# Substitutions in a minibinder against a Microbispora anti-sigma factor antagonist

The target is an anti-sigma factor antagonist from Microbispora, or possibly one domain of it.

Target sequence: MSVTGPRSTLKVASTVHGAAVVVRVEGDLDAGTVHLLHDELDGLWKSPGTSVIVLDVAELGFCDSRGLSELISALQRGQALNVRFMLSGVQGVLRRVLTITGLRNVFEQHPTLAEALVQATDGGSDSDSGGLFETAGGR

The starting binder is a 92-residue helical protein: NKTFDKLFDKVPESLEDKKEAVVDNARNNIDDDEIEDLIQYLEQFVESIKEDLKDDDIDDDVMRIFMAILKFLKEIVKKLKRILRRRKKKKN

Backbone model:
Amino acid sequence: MSVTGPRSTLKVASTVHGAAVVVRVEGDLDAGTVHLLHDELDGLWKSPGTSVIVLDVAELGFCDSRGLSELISALQRGQALNVRFMLSGVQGVLRRVLTITGLRNVFEQHPTLAEALVQATDGGSDSDSGGLFETAGGR
Amino acid sequence: NKTFDKLFDKVPESLEDKKEAVVDNARNNIDDDEIEDLIQYLEQFVESIKEDLKDDDIDDDVMRIFMAILKFLKEIVKKLKRILRRRKKKKN
Repeated sequence: MSVTGPRSTLKVASTVHGAAVVVRVEGDLDAGTVHLLHDELDGLWKSPGTSVIVLDVAELGFCDSRGLSELISALQRGQALNVRFMLSGVQGVLRRVLTITGLRNVFEQHPTLAEALVQATDGGSDSDSGGLFETAGGR
Repeated sequence: NKTFDKLFDKVPESLEDKKEAVVDNARNNIDDDEIEDLIQYLEQFVESIKEDLKDDDIDDDVMRIFMAILKFLKEIVKKLKRILRRRKKKKN
């Protein structure tokens, strides 16, 4: 009976870095918000030319079992499609979740987005668009 | 997918490796209030998994992983409650 708590939110944004796509998430990953990440990734799985997805979770503040299920599904989908799936910025609640569930070694993880992108692409060109992450008013 | 299956075969082993470290850390390095908070957090995660397992549409691979995780978390909670129980006896 959790019907009266604060509404959870999740911001999801993608930017292209060569053959890698960075998906940034901010907020809560739970039953009420997981569809936002799922739909974003679903579009990327169908996109030709993507060989690496980096899910940047540095600003993720909450993750429950439904959020964890989505991460597992993303890894499965990437393996089936030969798309490398990485996490960057694992900290706080997600680090705890992965530790207590024994899934730490299942996901490729890098401490920062910059380090993940080095592993994903060495010669990727810098884009003219610069940081495309939108600073929504909800922050 | 044979590579994905091999990764998940390691999950039970990874859980066993972590069990003693979690319990030892709780016994040696955190106080009763912190252990109580950890127990509450783990019980909430256990209940979340139980609810997900009731979903008829759950993926079979996710279900297998969640069953293993559920067993592991219940064991940890049991051991943490045992630590608290022993500490309460010494206070009284």

The site on the target comprises a helical stretch from S65 to A80, another from V93 to T101, and loop residues D64 and G102 to V106. All structures and outcomes described here are computed predictions, unverified by experiment. Each mutant is made from, and compared with, the best design so far, called the incumbent. Substitutions are always in the binder.

## F4→L, F45→G and F66→Y

Binder F4, in helix 1, rests on target Q76. F45, in helix 2, lies against target S65, V97 and T101, and F66, in helix 3, against target S65, L68 and S69. With these substitutions installed, the binder is predicted to prove far inferior. No reliable binding mode emerges. Losing the ring at 45 could leave a cavity, although the three effects cannot be separated.

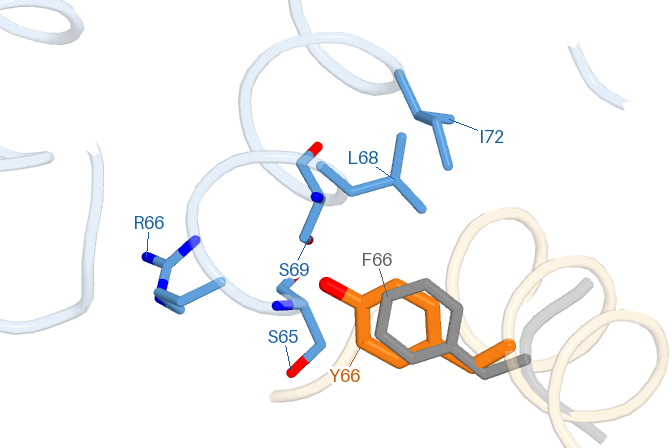
F66→Y near target S65, R66, L68, S69 and I72, with the mutant laid onto the earlier pose (old side chain gray, new orange, target blue). In every panel, a dashed line is a polar contact in that particular model; the text counts only contacts that most of the models share.

## K18→H, L38→Q and S48→Q

Binder K18, in helix 1, grazes target T99. In helix 2, L38 has no lasting target contact and S48 hydrogen-bonds to target S65. The modelled interface after these substitutions is more stable, and the mutant becomes the incumbent.

H18 settles against target G102, Q48 bonds to the backbone of target S65, and Q38 stays off the interface. Binder L7 also gains target L75 and Q76, while F45 gains target L68. Closer packing may explain the gain, but no single substitution can be credited.

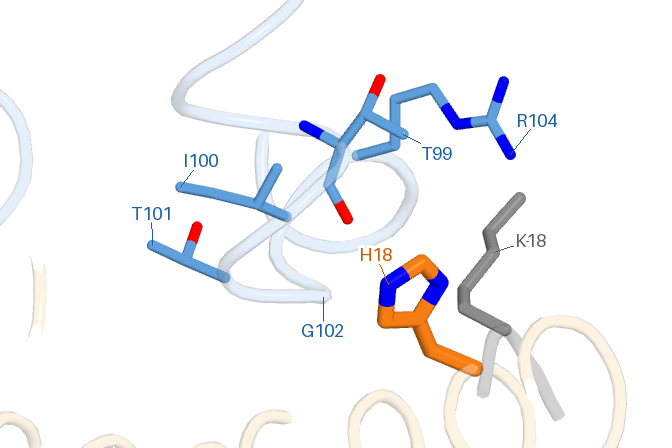
K18→H beside target T99, I100, T101, G102 and R104.

## D61→E

Binder D61, in helix 3, hydrogen-bonds to target Q76. If D61→E were made, binding would probably be compromised. E61 touches the same residue without forming the bond. Since the charge is unchanged, the extra methylene probably misplaces the carboxylate.

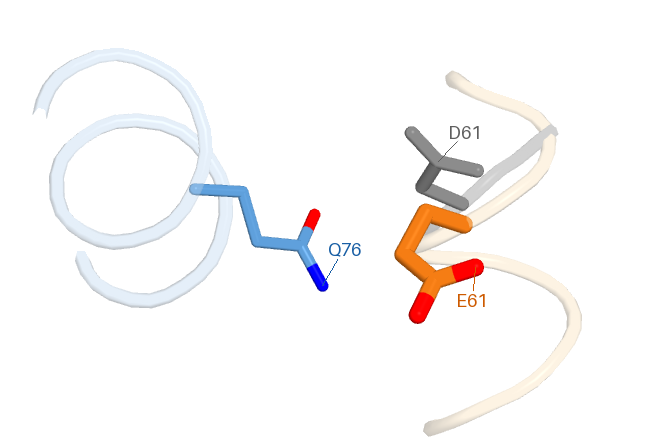
D61→E beside target Q76.

## H18→F, F45→M and F72→L

Binder H18 sits on target G102, and F72, in helix 3, brushes target I100 to G102. F45 now spans target D64, S65, L68, V97, I100 and T101. Carrying these substitutions, the binder is expected to be greatly inferior. The model finds no dependable placement. Flexible methionine may fill the space at 45 poorly, though the other changes could contribute.

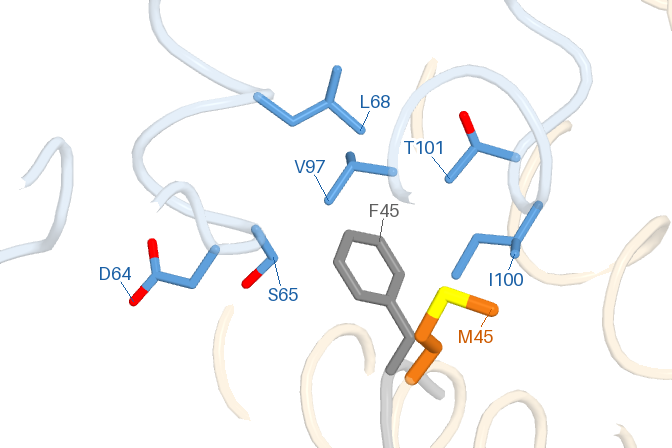
F45→M among target D64, S65, L68, V97, I100 and T101, with the mutant laid onto the earlier pose.

## Y41→F and V62→Q

Binder Y41, in helix 2, lies on target R96 and I100, while V62, in helix 3, meets target S69. The predicted interface after these substitutions is less stable.

F41 keeps both contacts, Q62 hydrogen-bonds to target S69, binder D55 forms a salt bridge with target R66, and binder L7 reaches target V106. These additions do not explain the decline; the cost of burying a polar amide might.

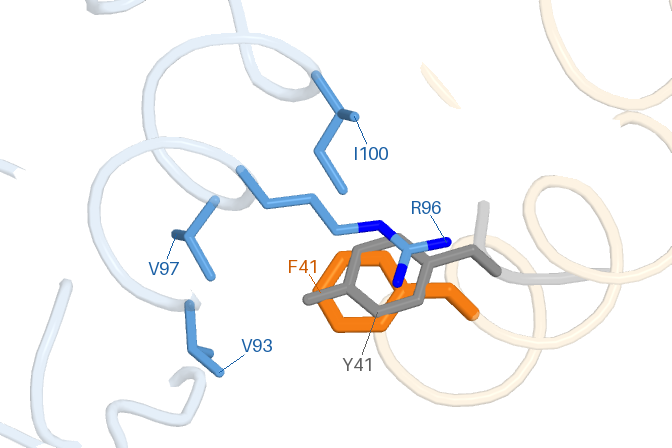
Y41→F beside target V93, R96, V97 and I100.

## L15→E and D61→Q

Binder L15, in helix 1, covers target G102, and D61 bonds to target Q76. Were both substitutions made, binding would probably be severely compromised.

Q61 retains a hydrogen bond to target Q76, but E15 disengages, and binder S14 and H18 both lose target G102. A carboxylate seems ill suited to packing against this loop, although losing the charge at 61 may also matter.

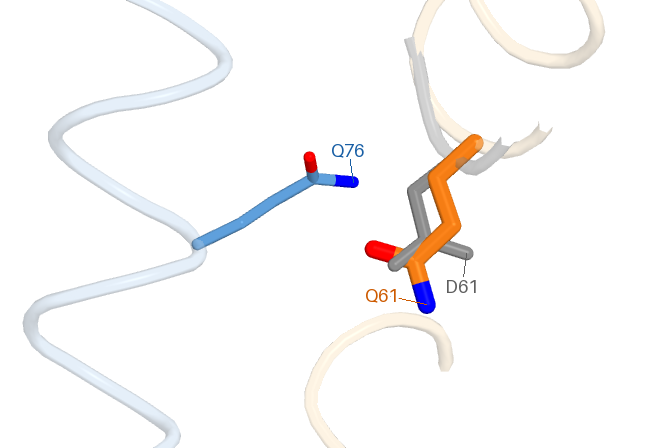
D61→Q beside target Q76.

## F45→M and F66→L

Binder F45 bridges the two helical stretches of the site, and F66 contacts target S65, L68, S69 and I72. With both replaced, the binder is predicted to be far inferior. It adopts no convincing pose. This repeats the earlier result for a mutant containing M45, casting suspicion on that residue without clearing L66.

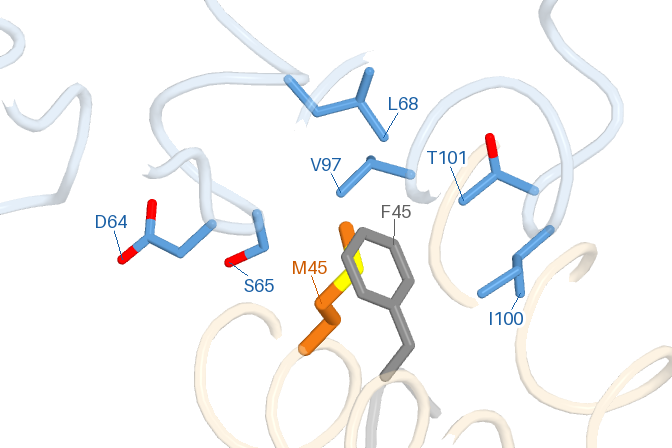
F45→M among target D64, S65, L68, V97, I100 and T101.

## L42→R

Binder L42, in helix 2, leans on target I100. The computed interface after L42→R is more stable, making this mutant the incumbent.

R42 keeps the contact, and binder D37 gains a salt bridge to target R96. Arginine's aliphatic stem can plausibly do the packing while its charged tip reaches water. The new bridge is an indirect effect that may also help.

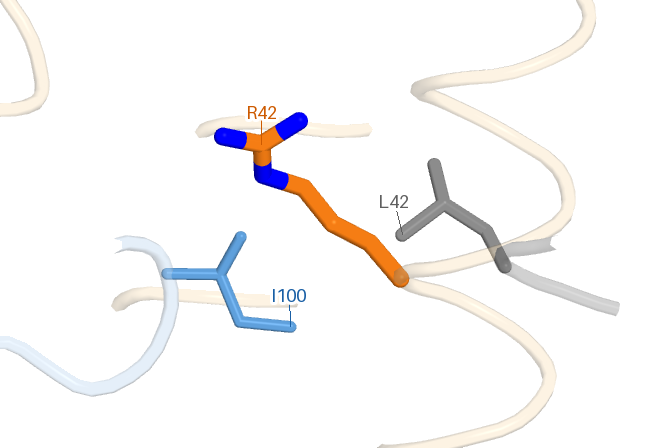
L42→R beside target I100.

## R42→L, D61→Y and I69→H

Binder R42 touches target I100, D61 bonds to target Q76, and I69, in helix 3, packs against target T101 and L103. If these substitutions were made, binding would probably be greatly compromised.

The binder shifts. L42 still meets target I100, but Y61 forms no hydrogen bond, H69 keeps only target L103, and the D37 bridge disappears. Despite new contacts from binder Y41 and F72, the mutant reverses a favorable substitution and puts a polar ring in a largely nonpolar spot, both likely costs.

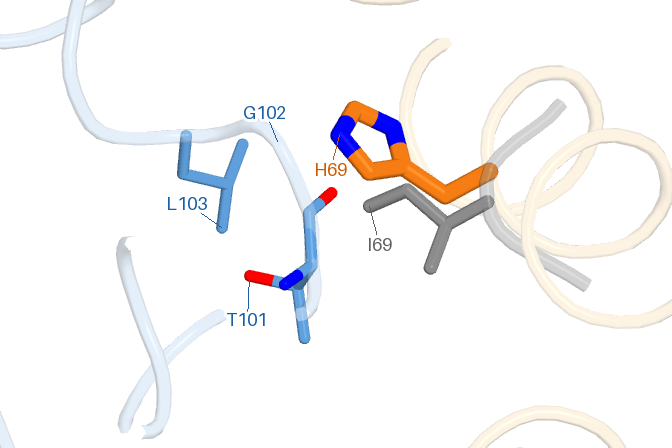
I69→H beside target T101, G102 and L103.

## L7→F

Binder L7, in helix 1, rests against target L75. With L7→F installed, the binder is expected to prove about equivalent, so the incumbent stays. F7 reaches target Q79 as well as L75, suggesting that this edge accommodates a larger hydrophobic group without rewarding it.

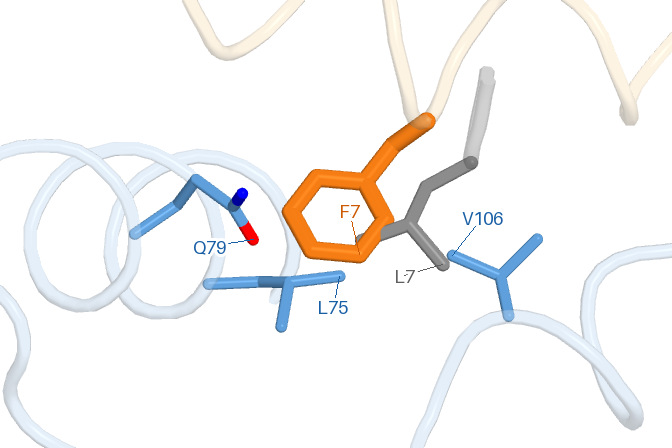
L7→F near target L75, Q79 and V106.

## F4→H, L7→S and I69→Q

Binder F4 and L7 cover target Q76 and L75 respectively, while I69 meets target T101 and L103. The modelled interface after these substitutions is far less stable.

H4 and S7 lose their contacts, Q69 only skims its partners, and the binder moves. New salt bridges from binder D52 and D55 to target R66 apparently cannot offset replacing three hydrophobic side chains with polar ones.

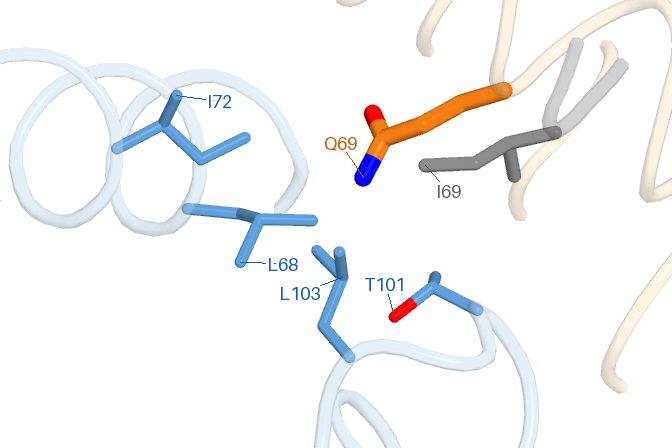
I69→Q near target L68, I72, T101 and L103.

## R42→I and I65→A

Binder R42 lies on target I100, and I65, in helix 3, on target I72. With both substitutions, binding would probably be compromised.

I42 scarcely reaches its partner, while A65 keeps its contact in a shifted pose. Binder F4, V11 and S14 lose target Q76, L103 and G102 respectively. Either shorter side chain may have unsettled the seating of helix 1.

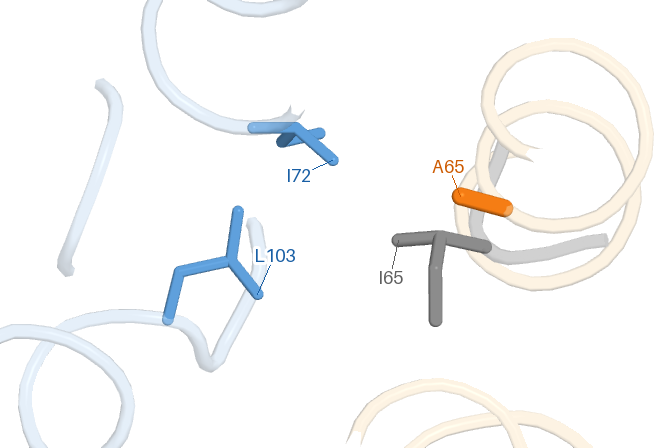
I65→A near target I72 and L103.

## I49→N

Binder I49, in helix 2, has only a glancing contact with target S65. With I49→N installed, the binder is predicted to prove far inferior. No credible complex results. So slight a contact does not explain this; isoleucine may instead support the binder's own helical packing, which polar asparagine would weaken.

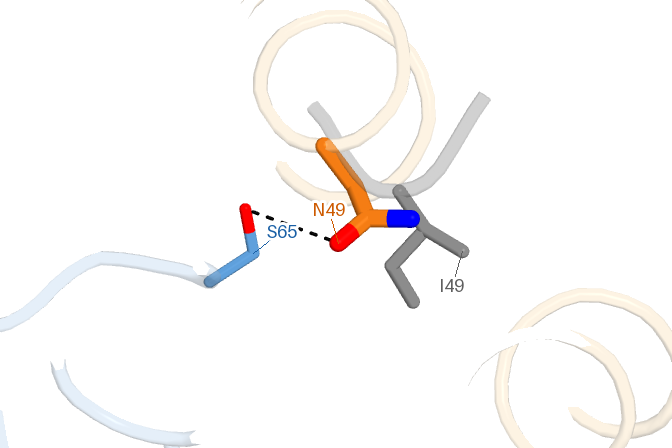
I49→N near target S65.

## L15→M and F66→M

Binder L15 packs against target T101 and G102, and F66 against target S65, L68, S69 and I72. The predicted interface after these substitutions is more stable, and the mutant becomes the incumbent.

Both methionines touch less: M15 grazes its partners and M66 keeps target L68 and S69. The D37 bridge is also lost. However, binder F8, V62 and F72 gain target V106, S73 and T101 respectively. The unbranched chains may let their neighbors settle closer, though neither is tested alone.

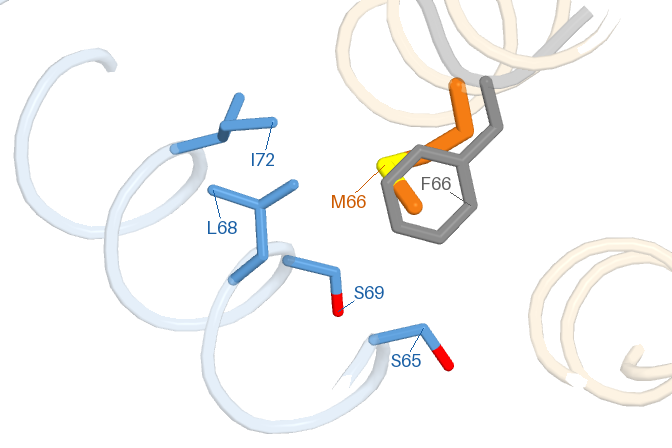
F66→M beside target S65, L68, S69 and I72.

## Y41→R and D52→P

Binder Y41 rests on target R96 and I100. D52, also in helix 2, hydrogen-bonds to target S65 and touches target R66. If these substitutions were made, binding would probably be severely compromised.

R41 brings a positive charge close to target R96, while P52 keeps both neighbors but loses the bond. Binder L7, F8 and H18 also shed contacts. Charge repulsion and distortion of the helix by proline are both plausible causes.

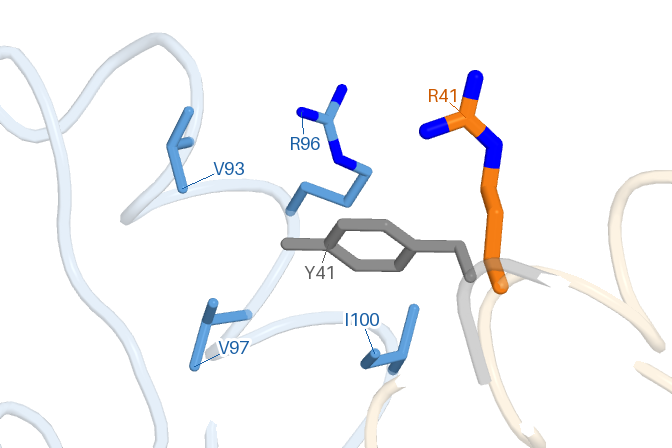
Y41→R beside target V93, R96, V97 and I100.

## L7→F, F45→Q and F72→M

Binder L7 contacts target L75 and Q79, F45 fills the center of the site, and F72 meets target T101. With these substitutions, the binder is expected to be greatly inferior.

In a displaced pose, Q45 retains only target I100, F7 brushes target Q79, and M72 stays on target T101. Binder F8, R42 and Q48 lose contacts too. Because L7→F alone was neutral in an earlier incumbent, the polar residue at 45 is the likeliest cause, though M72 may contribute.

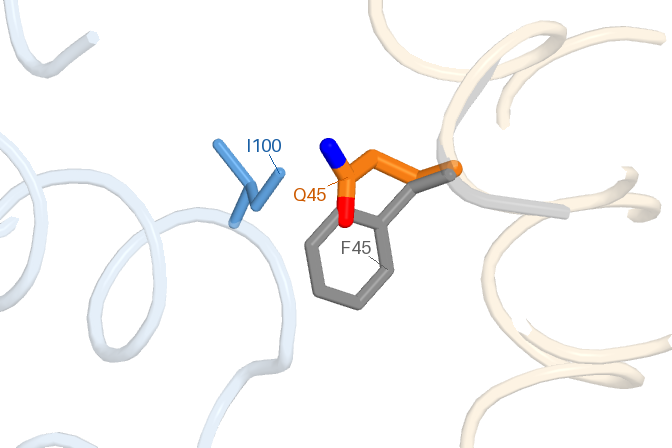
F45→Q near target I100, with the old binder laid onto the new pose.

## What the target asks of a binder

The best design carries L15→M, K18→H, L38→Q, L42→R, S48→Q and F66→M. It is predicted to bind far better than the starting design, with a confidently modelled interface.

Final sequence: NKTFDKLFDKVPESMEDHKEAVVDNARNNIDDDEIEDQIQYREQFVEQIKEDLKDDDIDDDVMRIMMAILKFLKEIVKKLKRILRRRKKKKN

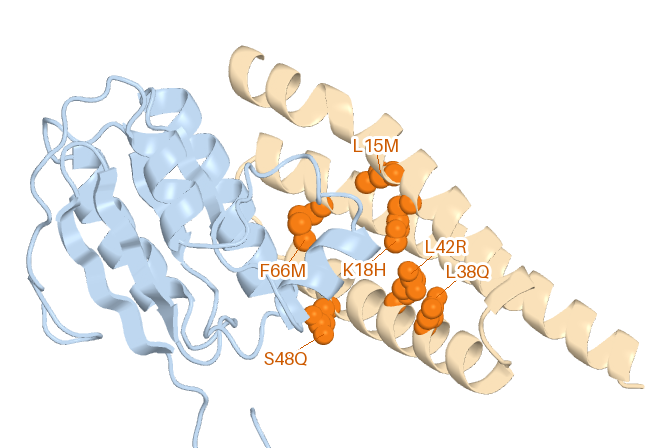
The final complex, with the target pale blue, the binder pale orange and side chains that differ from the start as orange spheres.

The predictions favor a hydrophobic center, with binder F45 spanning target L68, V97, I100 and T101. Every mutant lacking this ring fares far worse, although each has other substitutions. Around it, they favor nonpolar binder residues: M66 on target L68 and S69, I69 on target T101 and L103, and F4, L7 and F8 along target I72, L75, Q76 and V106. Binder Y41 and the long side chain of R42 cover target I100.

At the rim, the favored polar groups are precisely placed. Binder D61 bonds to target Q76, Q48 and D52 to target S65, and S14 and H18 to the backbone of target G102 and T99 respectively.

The predictions argue against glutamate at binder position 61 and asparagine at 49, each unfavorable alone. Less directly, they discourage polar replacements at binder positions 4, 7, 15 and 69, proline within helix 2, and positive charge at 41, facing target R96. Extra hydrogen bonds or salt bridges do not by themselves predict a better binder.